Minibinder design against a SocA-like Panacea domain

This site asks a small helical binder to handle two kinds of chemistry at once: aromatic and aliphatic side chains exposed on β-strands, and a neighboring helix and loops rich in charge. Covering the first must not strand the charges of the second without partners. The target is an antitoxin SocA-like Panacea domain-containing protein from Alphaproteobacteria. All structures here are computed, and every effect on binding is a prediction drawn from them, not a measurement.

Target sequence: MDNTTKQKEVEMNATAAPTSAMAVANWFLERSRRESSVPPCDQLKLYKLVFYAHAWFLGNGCGPLFDEDVEAWPHGPVVRDLYIQFKDAGRGPINKLGTRYAVQNGKFQLETPVYSGDLEPFFESVWNSYKAHSGIQLSNASHAQGEPWTLVAEKMDLAGKPTIPNELIEQVYRAKVQRSRQH

Starting binder: MNRKRLEFLRKAFENGATDDELADILRRGFSEAQIEAIMEELEDSDPDLYRALRRAIRKIDSEDDNA

Predicted starting complex, target first:
């Protein structure tokens, strides 16, 4: 492996987020449809999978997975755009991919992004870690003692849907990564 | 201040986003506090965007009143 490849990887990890929250959500929606033996992605499961992907990415020292803020809502951490996009799907499985606004080639338009690239093995690992759980189980897990949501909820009124800082998410999940490496 | 979100609004406006599209972007990606902060900055620094966002905010408020 030459120095150019290592330098490029370090620069990508240190600069900008590699994707958007919507692109990650759509990857999980497509992945979920291929595995009917586990609970499907309803709203709550989808929002938590996107949060956990972001949290583990930060905990592994890769920087933020996406640039959207994670907010502390009553049912756990959520990216606001995902809620607004999918809120009308009701309680059942989400059947349509989400959209986002983009500006490309001087044209403002809606697009349906689905992540494709070098992070797919990471997303697969996140999927496999959580796929057997319902959205309610994942929501409850996000409220556990020491979780980033819980630390914010101890200090702030959730009526304002405060941001959960990436620094806090990274700190909590870096400790989890270190514990798993020590066995 | 969320500079990446403001820059997206600015690019969307410059590339022809309608008042309805700007309203939807605000609803999907901005809290009320973030909107207030953006409007305070834009009133003097980008009056055309400020006026477009004011129209968009009125559309959001009108929709909320009807819900």
């Amino acid at each position: 492996m030459d120095n150019t490849t290592k330098q490029k990887e370090v620069e990508m990890n240190a600069t900008a987020a590699p994707t958007s929250a919507m692109a990650v959500a759509n990857w999980f929606l497509e992945r979920s449809r291929r595995e009917s033996s586990v609970p499907p992605c309803d709203q709550l499961k989808l929002y938590k999978l996107v949060f956990y992907a972001h949290a583990w990415f930060l905990g592994n020292g890769c920087g933020p997975l996406f640039d959207e803020d994670v907010e502390a809502w009553p049912h756990g951490p959520v990216v606001r755009d995902l809620y607004i996009q999918f809120k009308d799907a009701g309680r059942g499985p989400i059947n349509k991919l989400g959209t986002r606004y983009a500006v490309q080639n001087g044209k403002f338009q809606l697009e349906t992004p689905v992540y494709s690239g070098d992070l797919e093995p990471f997303f697969e690992s996140v999927w496999n870690s959580y796929k057997a759980h319902s959205g309610i189980q994942l929501s409850n897990a996000s409220h556990a003692q020491g979780e980033p949501w819980t630390l914010v909820a101890e200090k702030m009124d959730l009526a304002g849907k405060p941001t959960i800082p990436n620094e806090l998410i990274e700190q909590v999940y870096r400790a989890k990564v270190q514990r798993s490496r020590q066995h | 201040m969320n500079r990446k979100r403001l820059e997206f609004l600015r690019k969307a406006f410059e590339n022809g986003a309608t008042d309805d599209e700007l309203a939807d972007i605000l609803r999907r990606g901005f809290s009320e506090a973030q909107i207030e902060a953006i409007m305070e900055e834009l009133e003097d620094s980008d009056p055309d965007l400020y006026r477009a966002l004011r129209r968009a905010i009125r559309k959001i408020d009108s929709e909320d009143d009807n819900a």

At the start, binder F8, A12, A17, E21 and I25 gather around target F108, and binder D24 hydrogen-bonds to target Y101. Binder R28 pairs with target D81, while binder K4 and R5 pair with target D67 and D69. Each variant is made from and compared with the reference, the best design so far. Substitutions always refer to the binder.

1. D24R/I25V/R28W has a negative predicted effect. In the reference, binder D24 and I25 engage target Y101, while R28 forms a salt bridge with target D81 and hydrogen bonds to Q85 and the T99 backbone. Tryptophan cannot supply that charge pairing, a plausible cost, but the variant cannot be placed reliably enough to read new contacts.

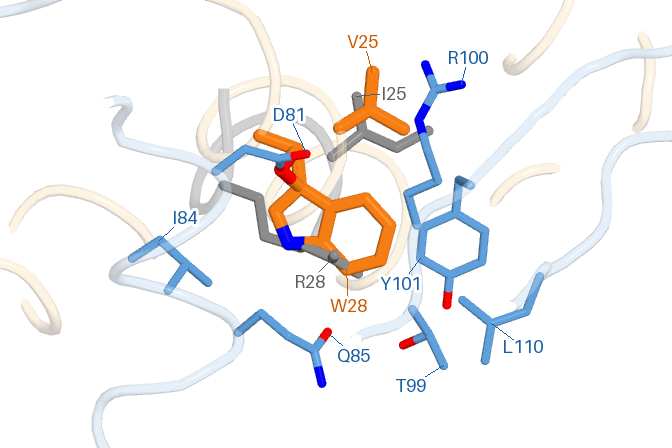
R28W and I25V near target D81, Q85 and Y101, with old side chains in gray, new ones in orange and target residues in blue. Dashes in these pictures mark polar contacts in a single prediction; the discussion ignores those that don't recur across predictions.

2. For E21L/R27K/R28F, the predicted effect is negative, and the binding mode is uncertain. Leucine might suit the target rings Y101 and F108 beside binder E21, and lysine keeps a positive charge near target K87. Phenylalanine, however, removes the polar head of binder R28, which may outweigh any hydrophobic gain.

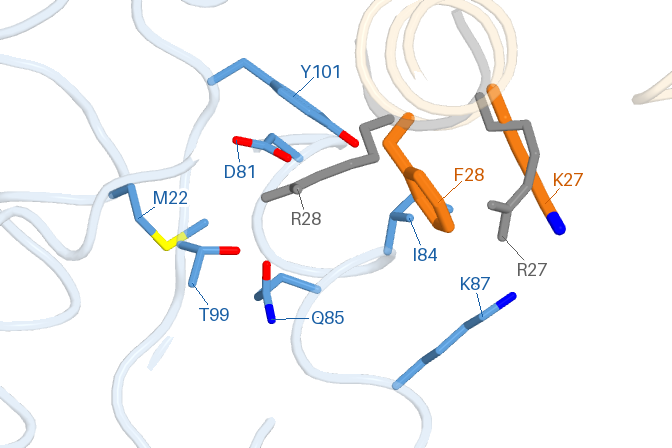
R28F and R27K near target D81, I84 and K87, with the variant laid onto the earlier pose.

3. I25Y/R28W/S31K is also predicted to be negative, with no dependable placement. Binder S31 only grazes target R80, and lysine could bring a like charge there. Tyrosine may crowd the space binder I25 fills against target Y101 and F108, and R28 is again lost. These possible costs cannot be separated.

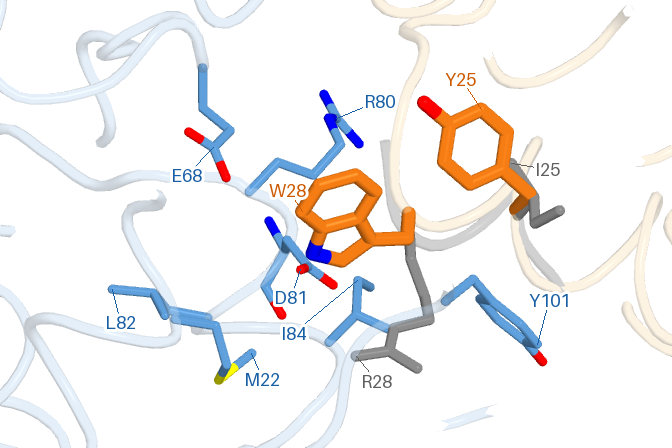
R28W and I25Y near target D81, I84 and Y101, with the variant laid onto the earlier pose.

4. K11R has an essentially neutral predicted effect, so the reference stays. Both long, cationic side chains merely brush target V103, which offers no polar partner for arginine's extra hydrogen-bond donors.

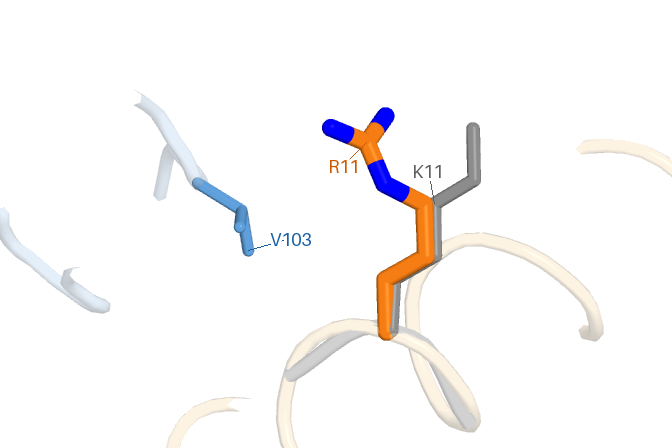
K11R beside target V103.

5. With N15L, the predicted effect is strongly positive, and the variant becomes the reference. Asparagine lies against target V103 and G106; leucine keeps both and also reaches K107 and F108. Replacing an amide with hydrocarbon probably suits this largely nonpolar patch. Elsewhere, binder K4 gains a hydrogen bond to the target T15 backbone, and binder R27 meets target I84.

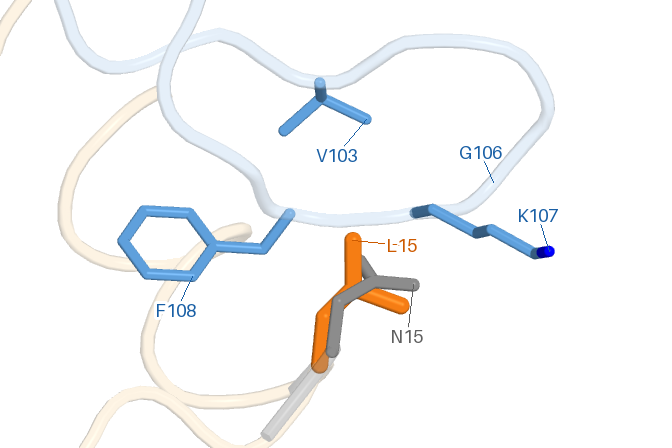
N15L among target V103, G106, K107 and F108.

6. R5Q/K11R/G29S gives a positive predicted effect and is carried forward. Binder position 5 gives up its salt bridge with target D69, and binder Q34 loses a hydrogen bond to the same aspartate. Position 11 stays against target V103, and position 29 still skims target R80. The contacts do not explain the gain, though the R5 salt bridge appears dispensable.

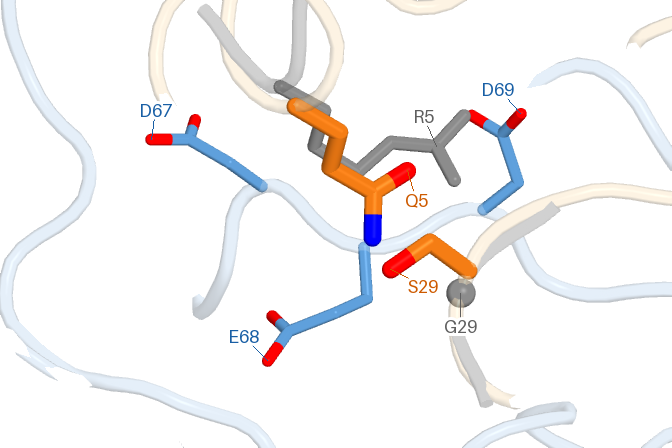
R5Q and G29S, with target D67, E68 and D69.

7. The predicted effect of E32K/D48E/D65F is positive, making it the new reference. None of these positions holds a steady target contact before or after. The binder's C-terminal end does engage, however: D64 meets target I84 and forms a salt bridge with K87, while the backbone of binder A67 hydrogen-bonds to target K161. The benefit may therefore be indirect.

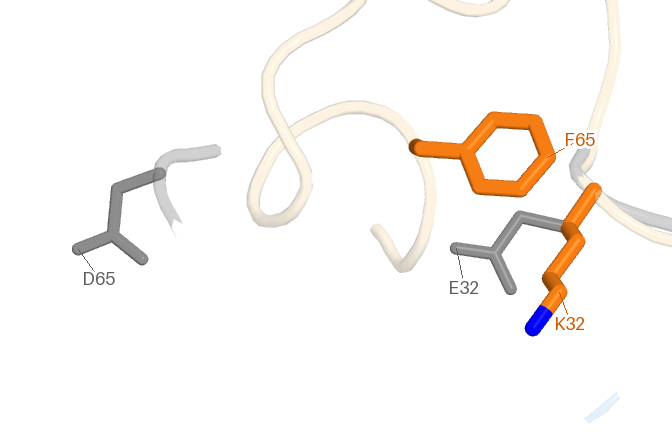
D65F and E32K, with the old binder laid onto the new pose and no target residue close enough to draw.

8. K4E/F8Y/A67L comes out negative in the prediction. Binder position 4 turns a salt bridge with target D67 into a like-charge encounter. Y8 hydrogen-bonds to the target Y101 backbone but loses phenylalanine's contacts with A102, V103 and F108. Binder L67 trades target W73 and the K161 hydrogen bond for I84, and binder L15 leaves target F108. Repulsion and poorer packing could both contribute.

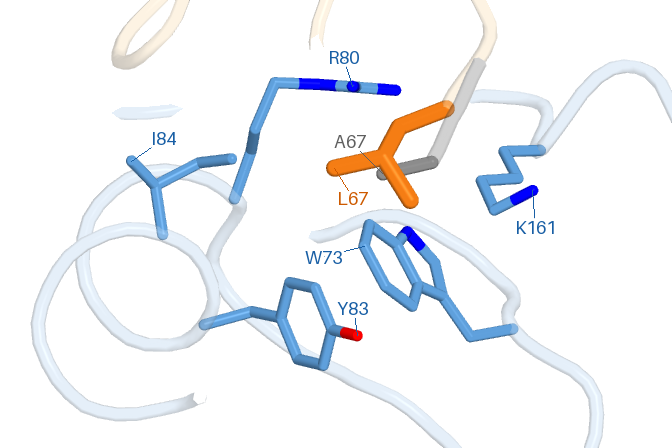
A67L near target W73, Y83, I84 and K161.

9. N2A/F8M/I25V carries a negative predicted effect. Alanine removes binder N2's hydrogen bonds to target D69 and the D67 backbone. M8 keeps target Y101 and F108 but lets go of A102 and V103, suggesting that a flexible chain covers the strands less well than a ring. Binder V25 retains both aromatic partners.

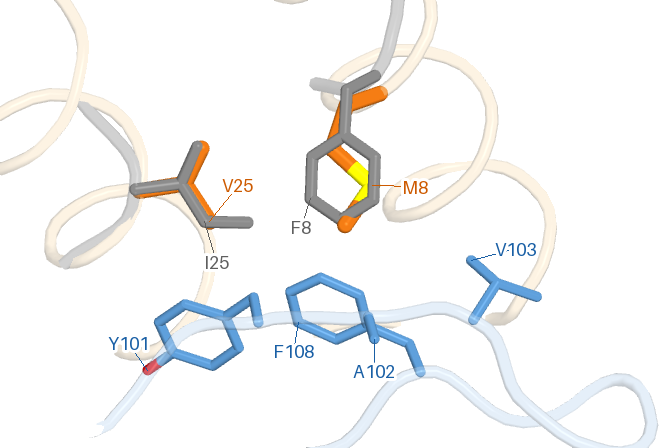
F8M and I25V against target Y101, A102, V103 and F108.

10. For Q5H/F8S/D64I, the predicted effect is strongly negative. The binder shifts, bringing H5 to target V103 and pulling binder N2 away from target D67 and D69. S8 hydrogen-bonds to the target G106 backbone but abandons Y101 and A102. Binder I64 gains target W73, Y83 and K161 while forfeiting the K87 salt bridge. The new contacts apparently cannot compensate for those lost.

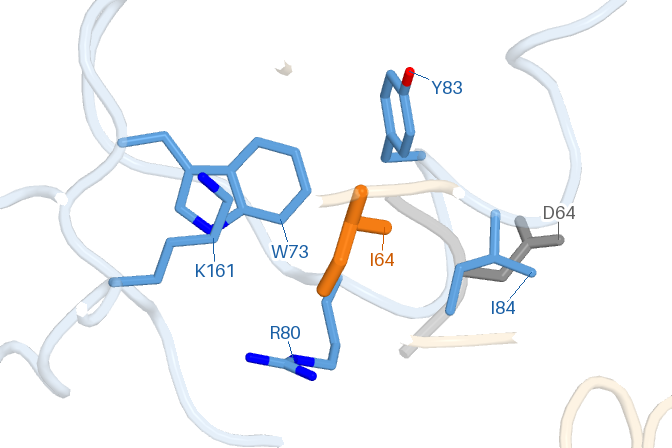
D64I near target W73, Y83, I84 and K161, with the old binder laid onto the new pose.

11. A12L/E21D/R27I has a strongly negative predicted effect, and no trustworthy complex emerges. Leucine may be too large where binder A12 meets target F108, and aspartate shortens the reach of E21 toward the target's rings. Isoleucine removes binder R27's like charge near target K87, but any relief is not enough.

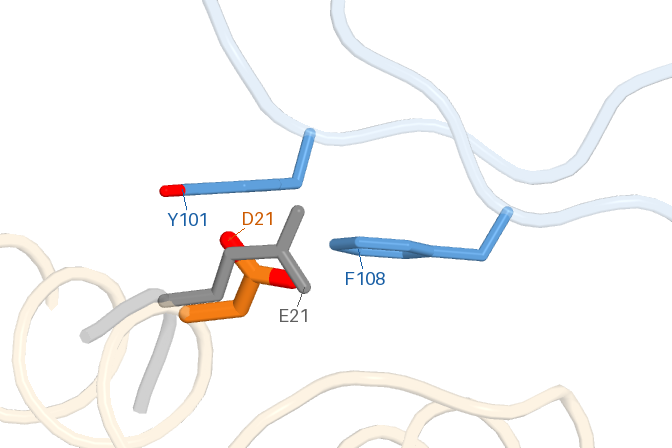
E21D beside target Y101 and F108.

12. D44E/L53A/S62E has a positive predicted effect and takes over as the reference. All three positions lack lasting target contacts in either design, and the one addition is a backbone hydrogen bond between binder D64 and target R80. Glutamate favors helices more than aspartate or serine does, so a steadier fold is possible, but the contacts leave the cause open.

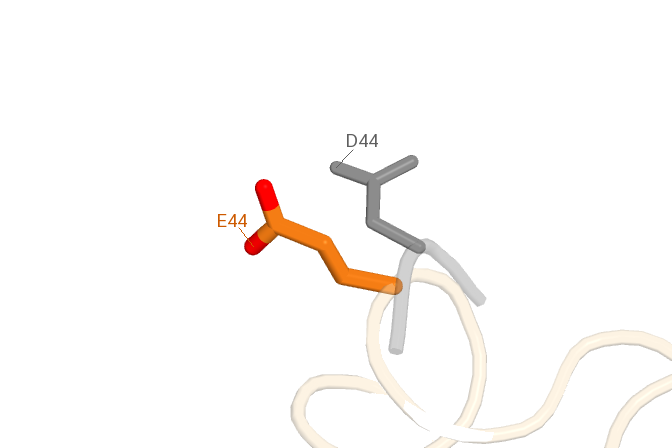
D44E, with no target residue close enough to draw.

13. Prediction makes L15V/R28K/S29N strongly negative. Binder V15 keeps leucine's partners, though with less bulk, and N29 remains marginal. K28 still lies against target D81 and I84 but loses the salt bridge and the hydrogen bonds to Q85 and T99. Binder F30 and D64 also lose backbone bonds to target R80. Positive charge alone seems a poor substitute for arginine's branched array of donors.

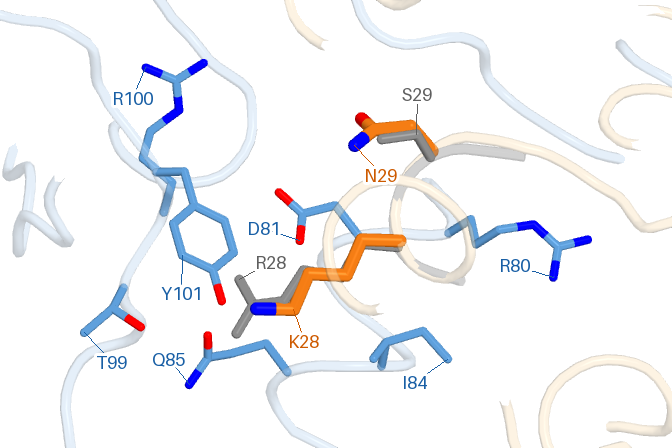
R28K and S29N near target R80, D81, Q85 and T99.

14. With N2R/F8M/L15K, the predicted effect is strongly negative. Despite its complementary charge, binder R2 hardly reaches target D69 and loses asparagine's hydrogen bonds. M8 retains only target A102, while K15 leaves V103 and brings a charge to the nonpolar patch. The backbone bonds to target R80 disappear too, so the damage probably has several sources.

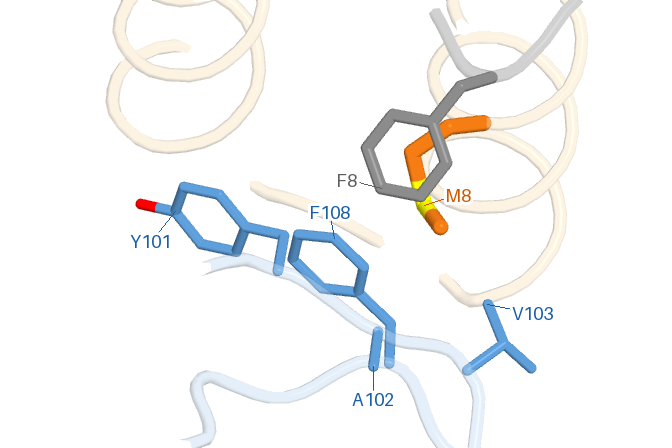
F8M beside target Y101, A102, V103 and F108.

15. D24A/F30Y/F65D is strongly negative in its predicted effect. Binder A24 still touches target Y101 but cannot hydrogen-bond to it, and Y30 loses the backbone bond to target R80. D65 drops phenylalanine's light contacts with target R80 and K161, and neighboring binder D64 loses R80, I84 and K87. The C-terminal attachment seems sensitive to its surroundings.

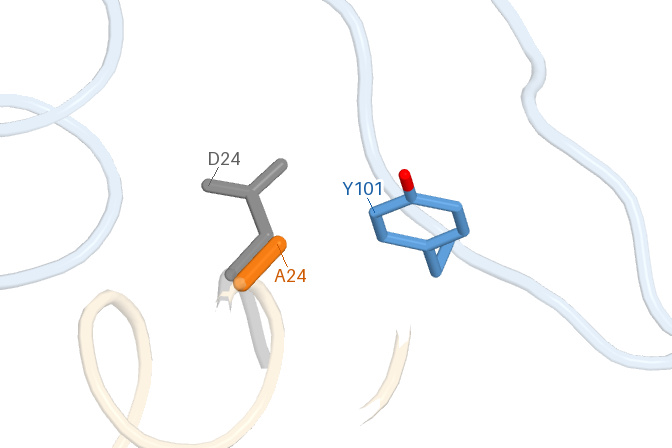
D24A beside target Y101.

16. The predicted effect of A17W/R27M/A67Q is strongly negative, and the binder's position is unresolved. Both alanines sit against target rings, binder A17 at F108 and A67 at W73 and Y83, where larger side chains may not fit. Methionine could in principle preserve binder R27's contact with target I84.

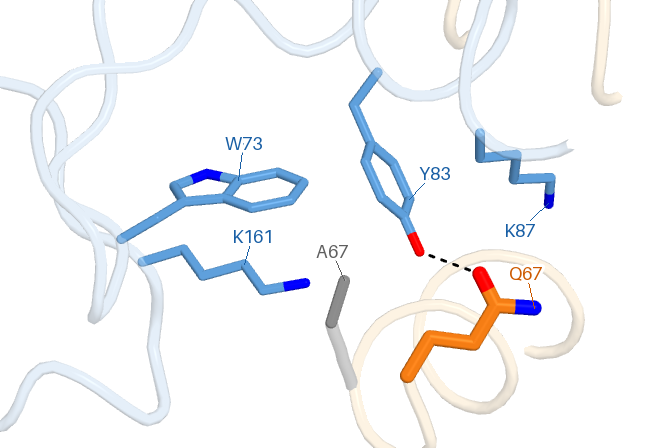
A67Q near target W73, Y83, K87 and K161.

17. I25A/R28K/D64I yields a strongly negative predicted effect, without a credible docked structure. Alanine removes hydrocarbon facing target Y101 and F108, lysine replaces the arginine serving target D81, Q85 and T99, and isoleucine cannot pair with target K87. Weakening three regions together may explain the result.

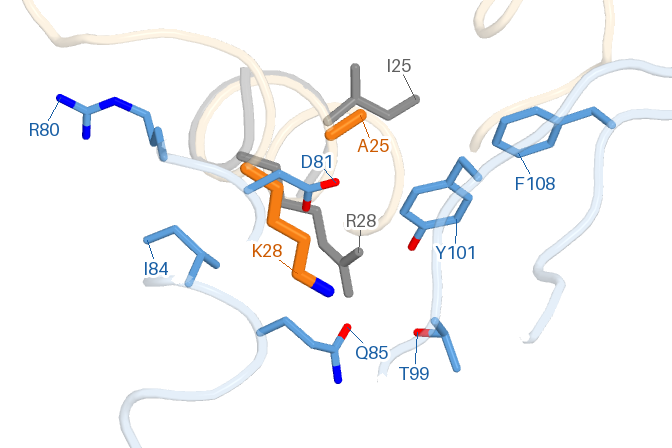
R28K and I25A near target D81, Q85, Y101 and F108, with the variant laid onto the earlier pose.

The best design overall is variant 12, which carries R5Q/K11R/N15L/G29S/E32K/D44E/D48E/L53A/S62E/D65F. Its predicted binding is far better than the starting binder's, and its interface is modeled with confidence.

Final binder: MNRKQLEFLRRAFELGATDDELADILRRSFSKAQIEAIMEELEESDPELYRAARRAIRKIDEEDFNA

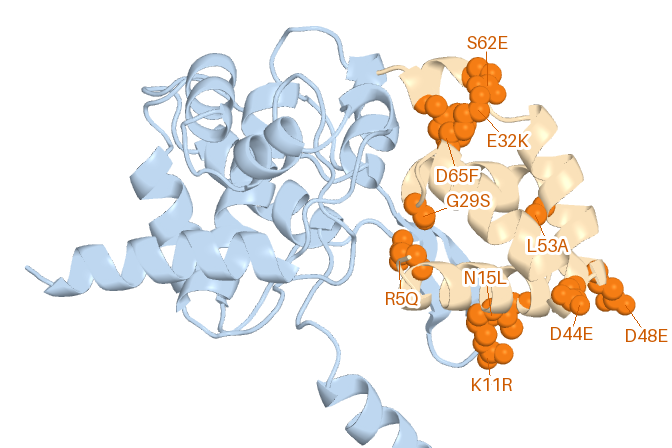
The final complex, with the target in pale blue, the binder in pale orange and side chains that differ from the start as orange spheres.

The predictions favor close hydrophobic cover over target Y101, A102, V103 and F108: phenylalanine at binder position 8, leucine at 15 and isoleucine at 25, with small alanines at 12 and 17. Leucine 15 is the only gain traced to a single substitution; the other preferences are inferred from contacts and combined changes.

Around that patch, they favor specific polar partners. Binder R28 serves target D81, Q85 and T99, binder D24 bonds to target Y101, and binder N2 and K4 meet the acidic loop at target D67 and D69. At the C-terminal end, binder D64 pairs with target K87 and binder A67 rests against target W73 and Y83. Variants fare worse in the predictions when they replace R28 with an aromatic or lysine, exchange F8, enlarge the interface alanines, or put an acid opposite target D67.